The target is ribonuclease VapC, a bacterial RNA-cleaving toxin.

Target sequence: MAKWVLDASAVLALLANERGAEQVQAALGSAVISAVNLAEVLAKLSDRGATVAELRLVRTSLDIEVRSFGERAALRASTLRGTTKSFGLSIGDRACLALALEEGLPALTTDRAWSALDVGVDVRSLR

Starting minibinder, 94 residues: DEDEIDRRIVNYASLLLVFQLHEKGIKLIEYDQSYDDETKTLTYTLVEEDKDGDEYTIVMSKNGVKVSGNGDDVDEIKKISDDAYADAKEAILN

The site on VapC is mostly helical. It mixes nonpolar residues, including Leu14, Leu15, Leu45, Ala53, Leu57 and Val58, with polar ones such as Gln25, Arg48, Glu54 and Ser61, while loops supply Gly49, Thr51 and Asp63. Every structure and binding verdict here comes from prediction, and none from measurement. Each candidate carries edits to the template, meaning the best binder so far.

## Candidate 1

The starting design has no reliable pose on VapC, so Glu30, in its first strand, has no assignable contacts. True or false: the p.Glu30Leu variant is predicted to bind less tightly than the template.

Result: True. The pose remains unsettled, so contacts cannot explain the decline.

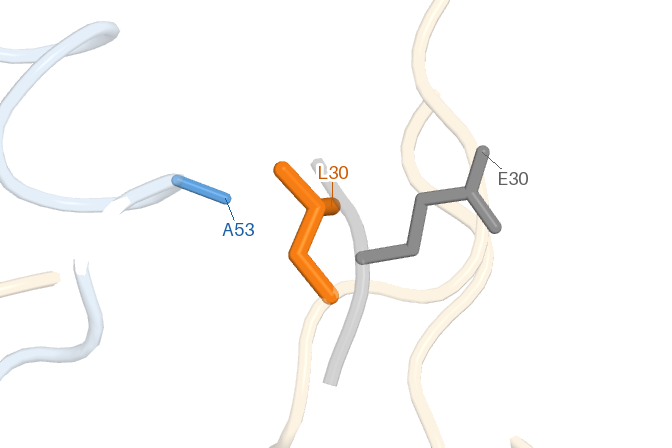
The p.Glu30Leu edit near target Ala53, with the old side chain gray, the new one orange and target residues blue. Only one of the repeated predictions is pictured each time, with dashes for its possible hydrogen bonds; the text counts only contacts that most of the models share.

## Candidate 2

Arg8 lies in the binder's first helix, with no established partner. Does p.Arg8Ala weaken or strengthen the grip on the target?

Result: Neither; the predicted grip is essentially unchanged, and the template stays. The alanine grazes target Gln25, probably too lightly to matter.

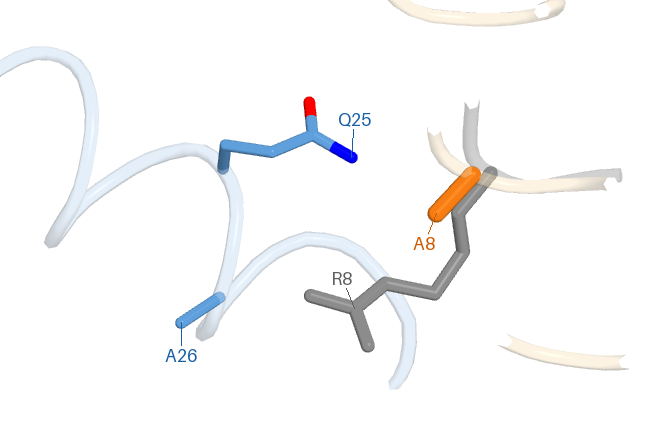
The p.Arg8Ala edit with target Gln25 and Ala26.

## Candidate 3

Binder Leu16, in the same helix, also lacks defined contacts. Is p.Leu16Trp a help, a hindrance or neither?

Result: A hindrance to predicted binding. The large aromatic ring brings no dependable pose, leaving the cause unclear.

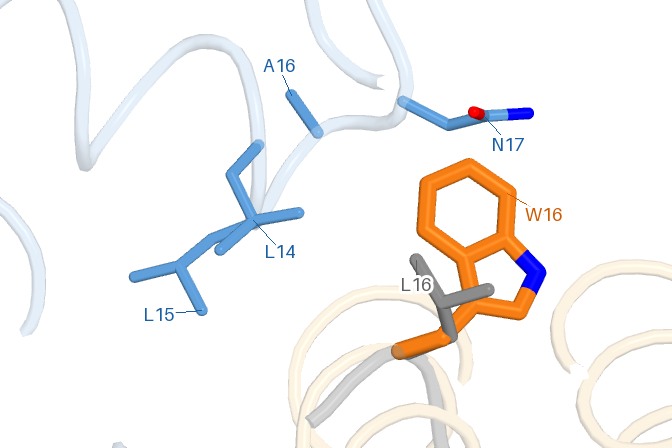
The p.Leu16Trp edit with target Leu14, Leu15, Ala16 and Asn17.

## Candidate 4

The partners of binder Leu15, in the first helix, are likewise undetermined. What's the verdict on p.Leu15Glu?

Result: Unfavorable, with weaker predicted binding. A charge may spoil a nonpolar face of the helix, though no reliable pose supports that inference.

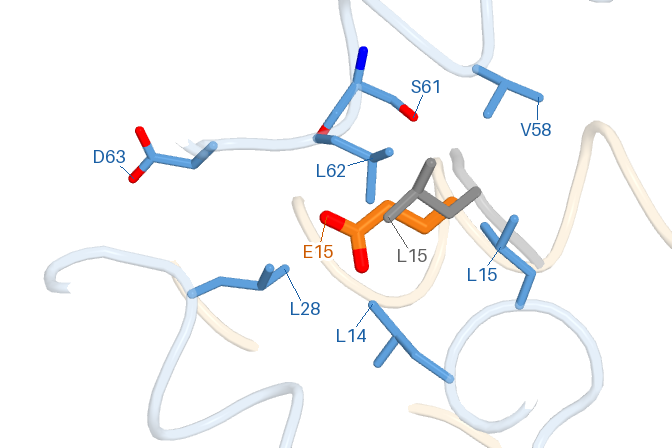
The p.Leu15Glu edit with target residues including Leu15, Val58, Ser61 and Leu62.

## Candidate 5

Three first-helix residues without established contacts change together. Does p.Arg8Leu + p.Val18Leu + p.Glu23Trp give tighter or looser predicted binding than the template?

Result: Looser. The binder's placement is still uncertain, and no single edit can take the blame.

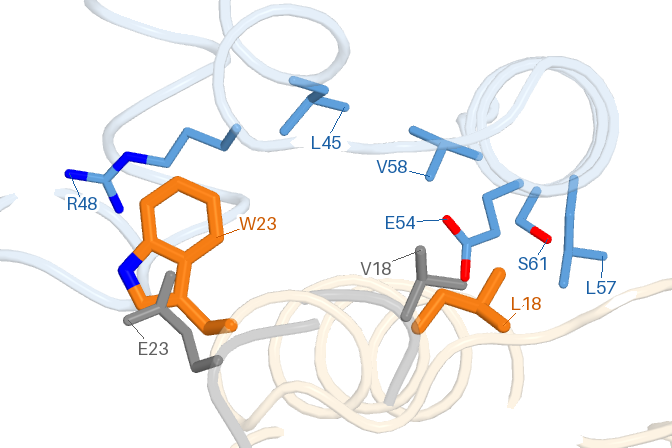
The p.Val18Leu + p.Glu23Trp edits with target residues including Leu45, Arg48, Glu54 and Leu57.

## Candidate 6

Phe19 sits in the binder's first helix, its contacts undefined. Does p.Phe19Met make the binder stick better?

Result: Yes, predicted binding improves greatly, and this becomes the template. The binder now has a defined pose, with Met19 against target Leu15. Flexible methionine plausibly fits this nonpolar surface where a rigid ring cannot.

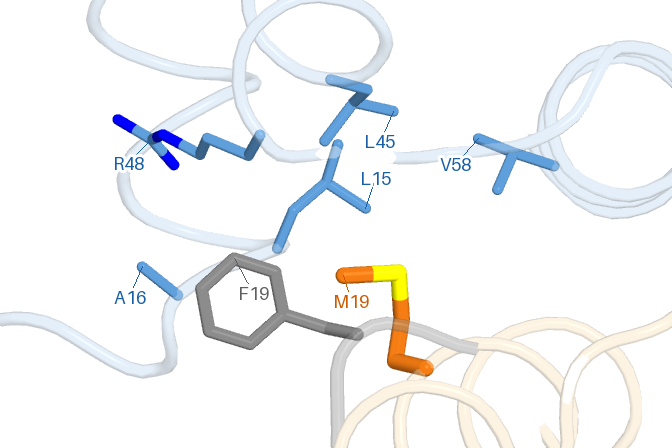
The p.Phe19Met edit with target Leu15, Ala16, Leu45, Arg48 and Val58.

## Candidate 7

Binder Val18, in the first helix, rests against target Glu54, Leu57 and Val58. True or false: p.Val18Ala loosens predicted binding.

Result: False; it is roughly equal, and valine stays. Alanine keeps only target Leu57, but binder Leu15 gains target Leu62, and binder Tyr31 hydrogen-bonds to the backbone of target Arg56. These gains may offset the lost packing.

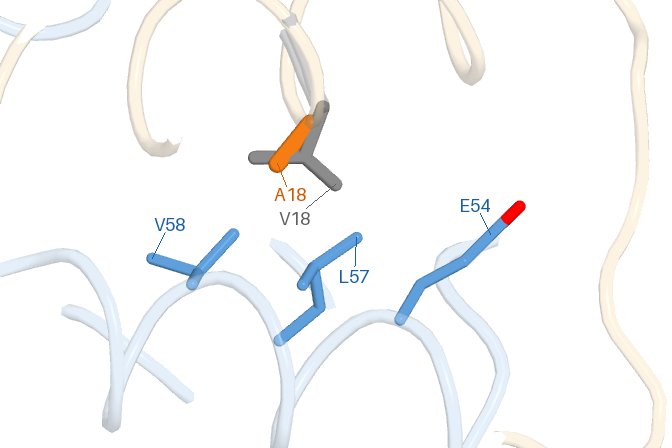
The p.Val18Ala edit with target Glu54, Leu57 and Val58.

## Candidate 8

In the binder's first helix, Arg7 forms a salt bridge with target Asp63. Nearby Ile9 and second-helix Glu90 make no lasting contact with VapC. Does p.Arg7Gln + p.Ile9Val + p.Glu90Asp weaken or strengthen the grip?

Result: It strengthens the predicted grip, and all three edits enter the template. None of the new residues steadily touches VapC. The salt bridge disappears, and binder Tyr44 loses both its packing with target Leu57 and its hydrogen bond to target Ser61. The contacts do not explain the gain, and no edit can be credited alone.

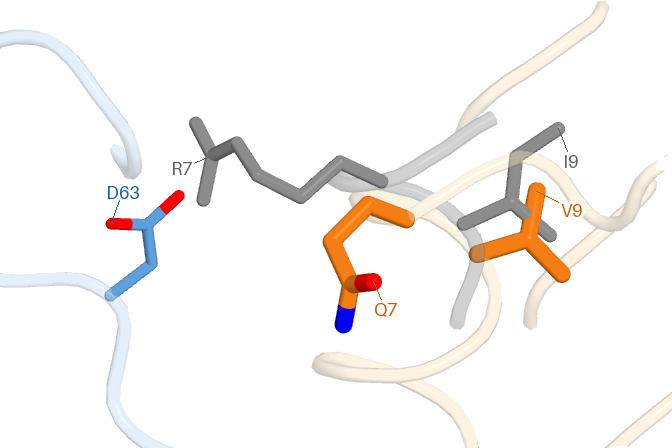
The p.Arg7Gln + p.Ile9Val edits with target Asp63.

## Candidate 9

Tyr31, in the binder's first strand, lies against target Ala53, Arg56 and Leu57. Is p.Tyr31Ile a help, a hindrance or neither?

Result: A large help to predicted binding, and it is carried forward. Isoleucine contacts target Ala53, Glu54 and Leu57, while binder Asn11 gains target Ser61. Binder Tyr12, Leu15 and Val18 lose target Leu28, Leu15 and Leu57, respectively. A compact, branched residue suits a strand and may seat it better against the target helix.

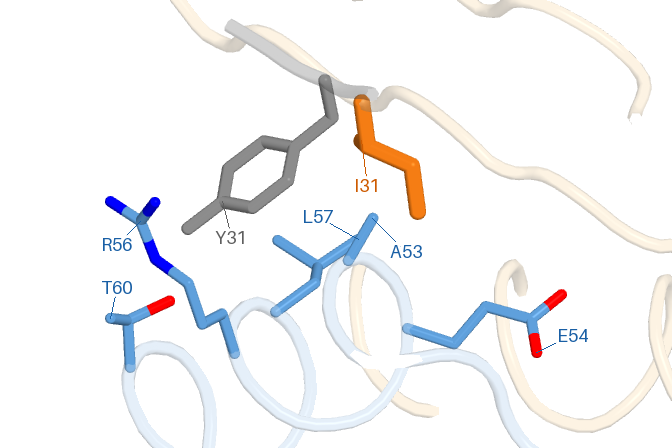
The p.Tyr31Ile edit with target Ala53, Glu54, Arg56, Leu57 and Thr60.

## Candidate 10

In the template's first helix, Leu16 has no consistent contact with VapC. What's the verdict on p.Leu16Phe?

Result: Very unfavorable, with much weaker predicted binding. The ring only brushes target Leu14 and Asn17, although binder Leu15 regains target Leu15. Together with the earlier tryptophan, this suggests that aromatic bulk fits poorly at this edge of the interface.

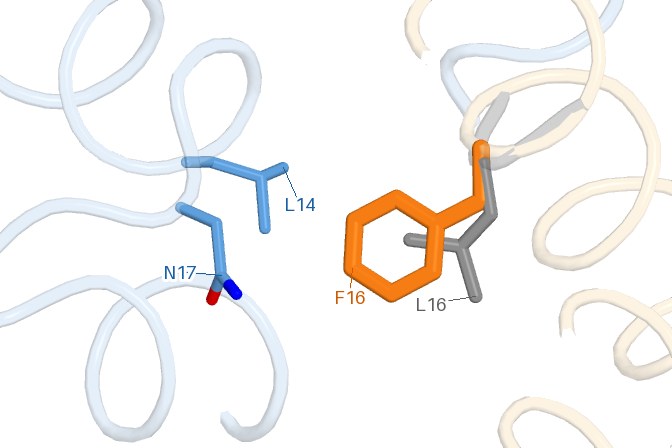
The p.Leu16Phe edit with target Leu14 and Asn17.

## Candidate 11

Binder Asn11, in the first helix, sits against target Ser61. Is the p.Asn11Tyr variant expected to bind more tightly or more loosely than the template?

Result: Far more loosely. Tyrosine still meets target Ser61. New hydrogen bonds join binder Arg8 to target Gln25, and binder Tyr12 to target Asn17 and the backbone of target Leu14, but binder Lys27 leaves target Thr51. The larger residue may tilt the binder away from that target loop.

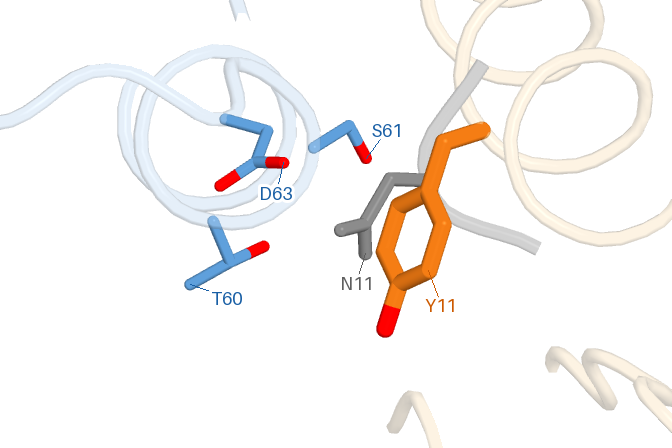
The p.Asn11Tyr edit with target Thr60, Ser61 and Asp63.

## Candidate 12

Ile29, in the binder's first strand, lightly touches target Thr51 and Ala53. Does p.Ile29Leu make the binder stick better?

Result: No, predicted binding worsens. Leucine grazes only target Ala53, and binder Ile31 loses target Glu54. Binder Tyr12 gains hydrogen bonds to target Leu14 and Asn17, and binder Leu15 meets target Leu15. Losing isoleucine's branch near the backbone may unsettle the strand enough to outweigh these additions.

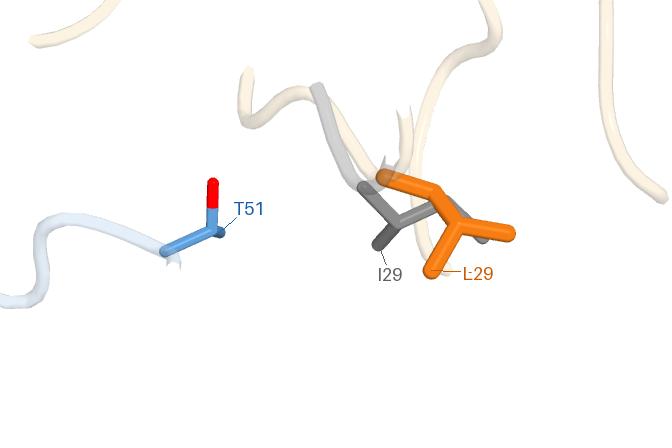
The p.Ile29Leu edit with target Thr51.

## Candidate 13

In the same strand, binder Glu30 just reaches target Ala53. True or false: the p.Glu30Ser variant is predicted to bind less tightly.

Result: True, by a wide margin. Serine still grazes target Ala53, and binder Leu15, Leu16 and Val18 gain target Leu15, Asn17 and Leu57, respectively. These contacts do not account for the loss.

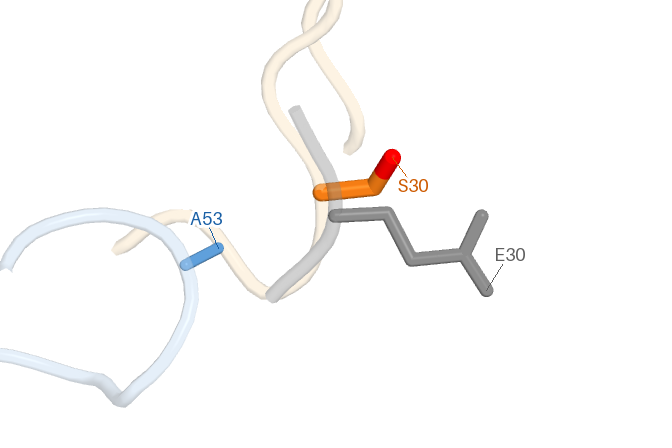
The p.Glu30Ser edit with target Ala53.

## Candidate 14

Binder Glu30, with its slight contact to target Ala53, now gives way to a much larger residue. Does p.Glu30Trp weaken or strengthen the grip?

Result: It weakens the computed grip. Tryptophan merely skims target Ala53, while binder Tyr12 and Leu16 gain target Asn17, and binder Leu15 gains target Leu15. Since leucine, serine and tryptophan all fare worse, glutamate's charge may matter, perhaps within the binder's own fold.

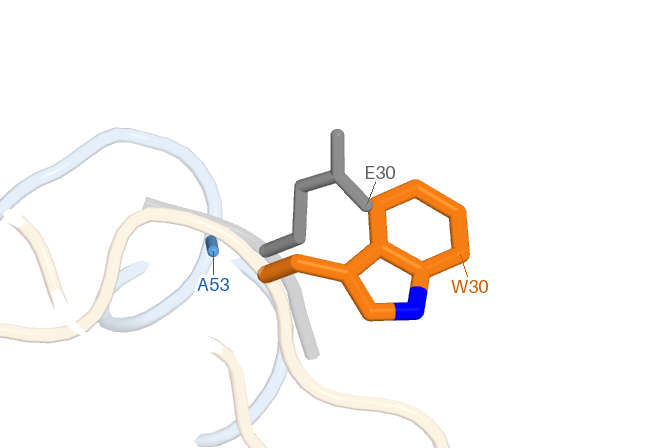
The p.Glu30Trp edit with target Ala53.

## Candidate 15

Lys27, in a binder loop, hydrogen-bonds to the backbone of target Gly49 and leans on target Thr51. Binder Glu30 grazes target Ala53, and binder Ile31 covers target Ala53, Glu54 and Leu57. Is p.Lys27Leu + p.Glu30Met + p.Ile31Arg a help, a hindrance or neither?

Result: A severe hindrance to predicted binding, with no reliable pose left. Placing arginine on a largely nonpolar patch could contribute, as could losing the lysine or glutamate, but the effects cannot be separated.

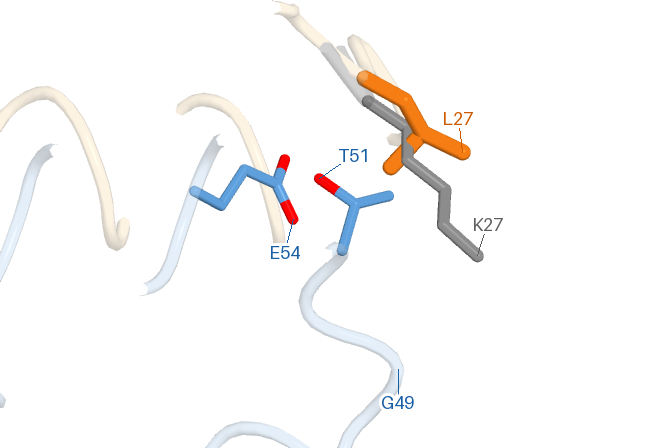
The p.Lys27Leu edit with target Gly49, Thr51 and Glu54.

## Candidate 16

Gln33, in the binder's first strand, makes glancing contact with target Leu57. What's the verdict on p.Gln33Glu?

Result: Favorable; predicted binding improves, and the edit joins the template. Glutamate has no steady partner on VapC, but binder Val18 and Tyr44 regain target Leu57, and binder Leu15 regains target Leu15. The benefit is probably indirect, through better seating of these residues.

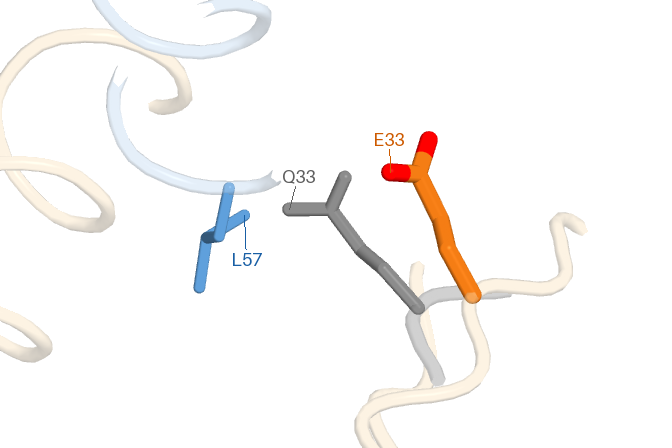
The p.Gln33Glu edit with target Leu57.

## Candidate 17

In the binder's first helix, Tyr12 contacts target Leu14 and Gln25, and Val18 contacts target Glu54 and Leu57. Binder loop residue Lys27 rests on target Thr51. Does p.Tyr12Arg + p.Val18Asn + p.Lys27Asn give tighter or looser predicted binding?

Result: Far looser, and the pose becomes uncertain. Altering three packing residues at once probably removes too much nonpolar contact, though each edit's share is unknown.

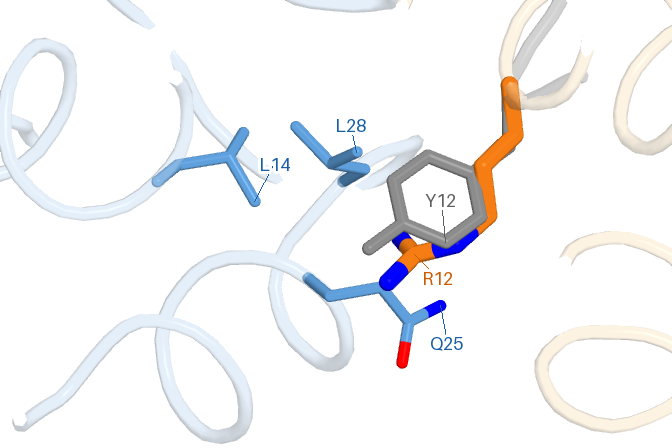
The p.Tyr12Arg edit, laid onto the template's pose, with target Leu14, Gln25 and Leu28.

## The overall best design

Candidate 16 is the best, carrying p.Arg7Gln + p.Ile9Val + p.Phe19Met + p.Tyr31Ile + p.Gln33Glu + p.Glu90Asp. It is predicted to bind far better than the starting design, through a confidently modeled interface.

Final sequence: DEDEIDQRVVNYASLLLVMQLHEKGIKLIEIDESYDDETKTLTYTLVEEDKDGDEYTIVMSKNGVKVSGNGDDVDEIKKISDDAYADAKDAILN

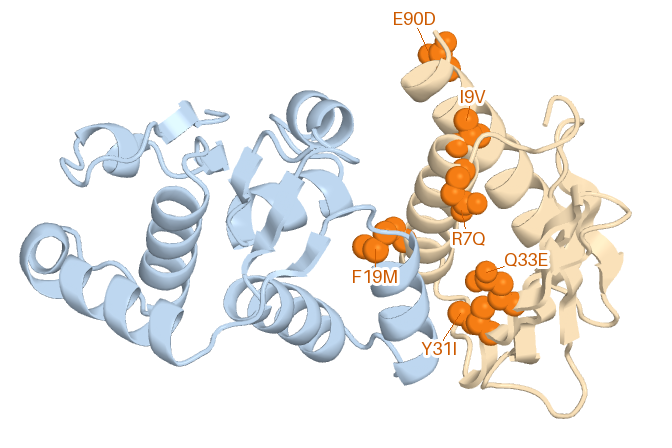
The final complex, with the target pale blue, the binder pale orange and side chains that differ from the start as orange spheres.

## What VapC wants from a binder

The predictions favor a binder helix that lays medium-sized nonpolar residues across the site: Leu15 against target Leu15, Val58 and Ser61; Val18 against target Glu54 and Leu57; and flexible Met19 against target Leu15 and Leu45. Alanine appears tolerated at position 18. Compact binder Asn11 meets target Ser61, and aromatic binder Tyr12 covers target Leu14 and Gln25.

On the binder's strands, they favor isoleucine over tyrosine at position 31, against target Ala53, Glu54 and Leu57, with binder Tyr44 sharing that leucine. Around the target loop, binder His22 hydrogen-bonds to the backbone of target Arg48, binder Lys27 rests on target Thr51, and the backbone of binder Leu28 hydrogen-bonds to target Thr51 and Glu54.

The predictions also favor binder Ile29, Glu30 and Glu33, despite their scant direct contact. They argue against aromatic bulk at binder positions 11, 16 and 19, a negative charge at 15, and replacing several interface packing residues at once.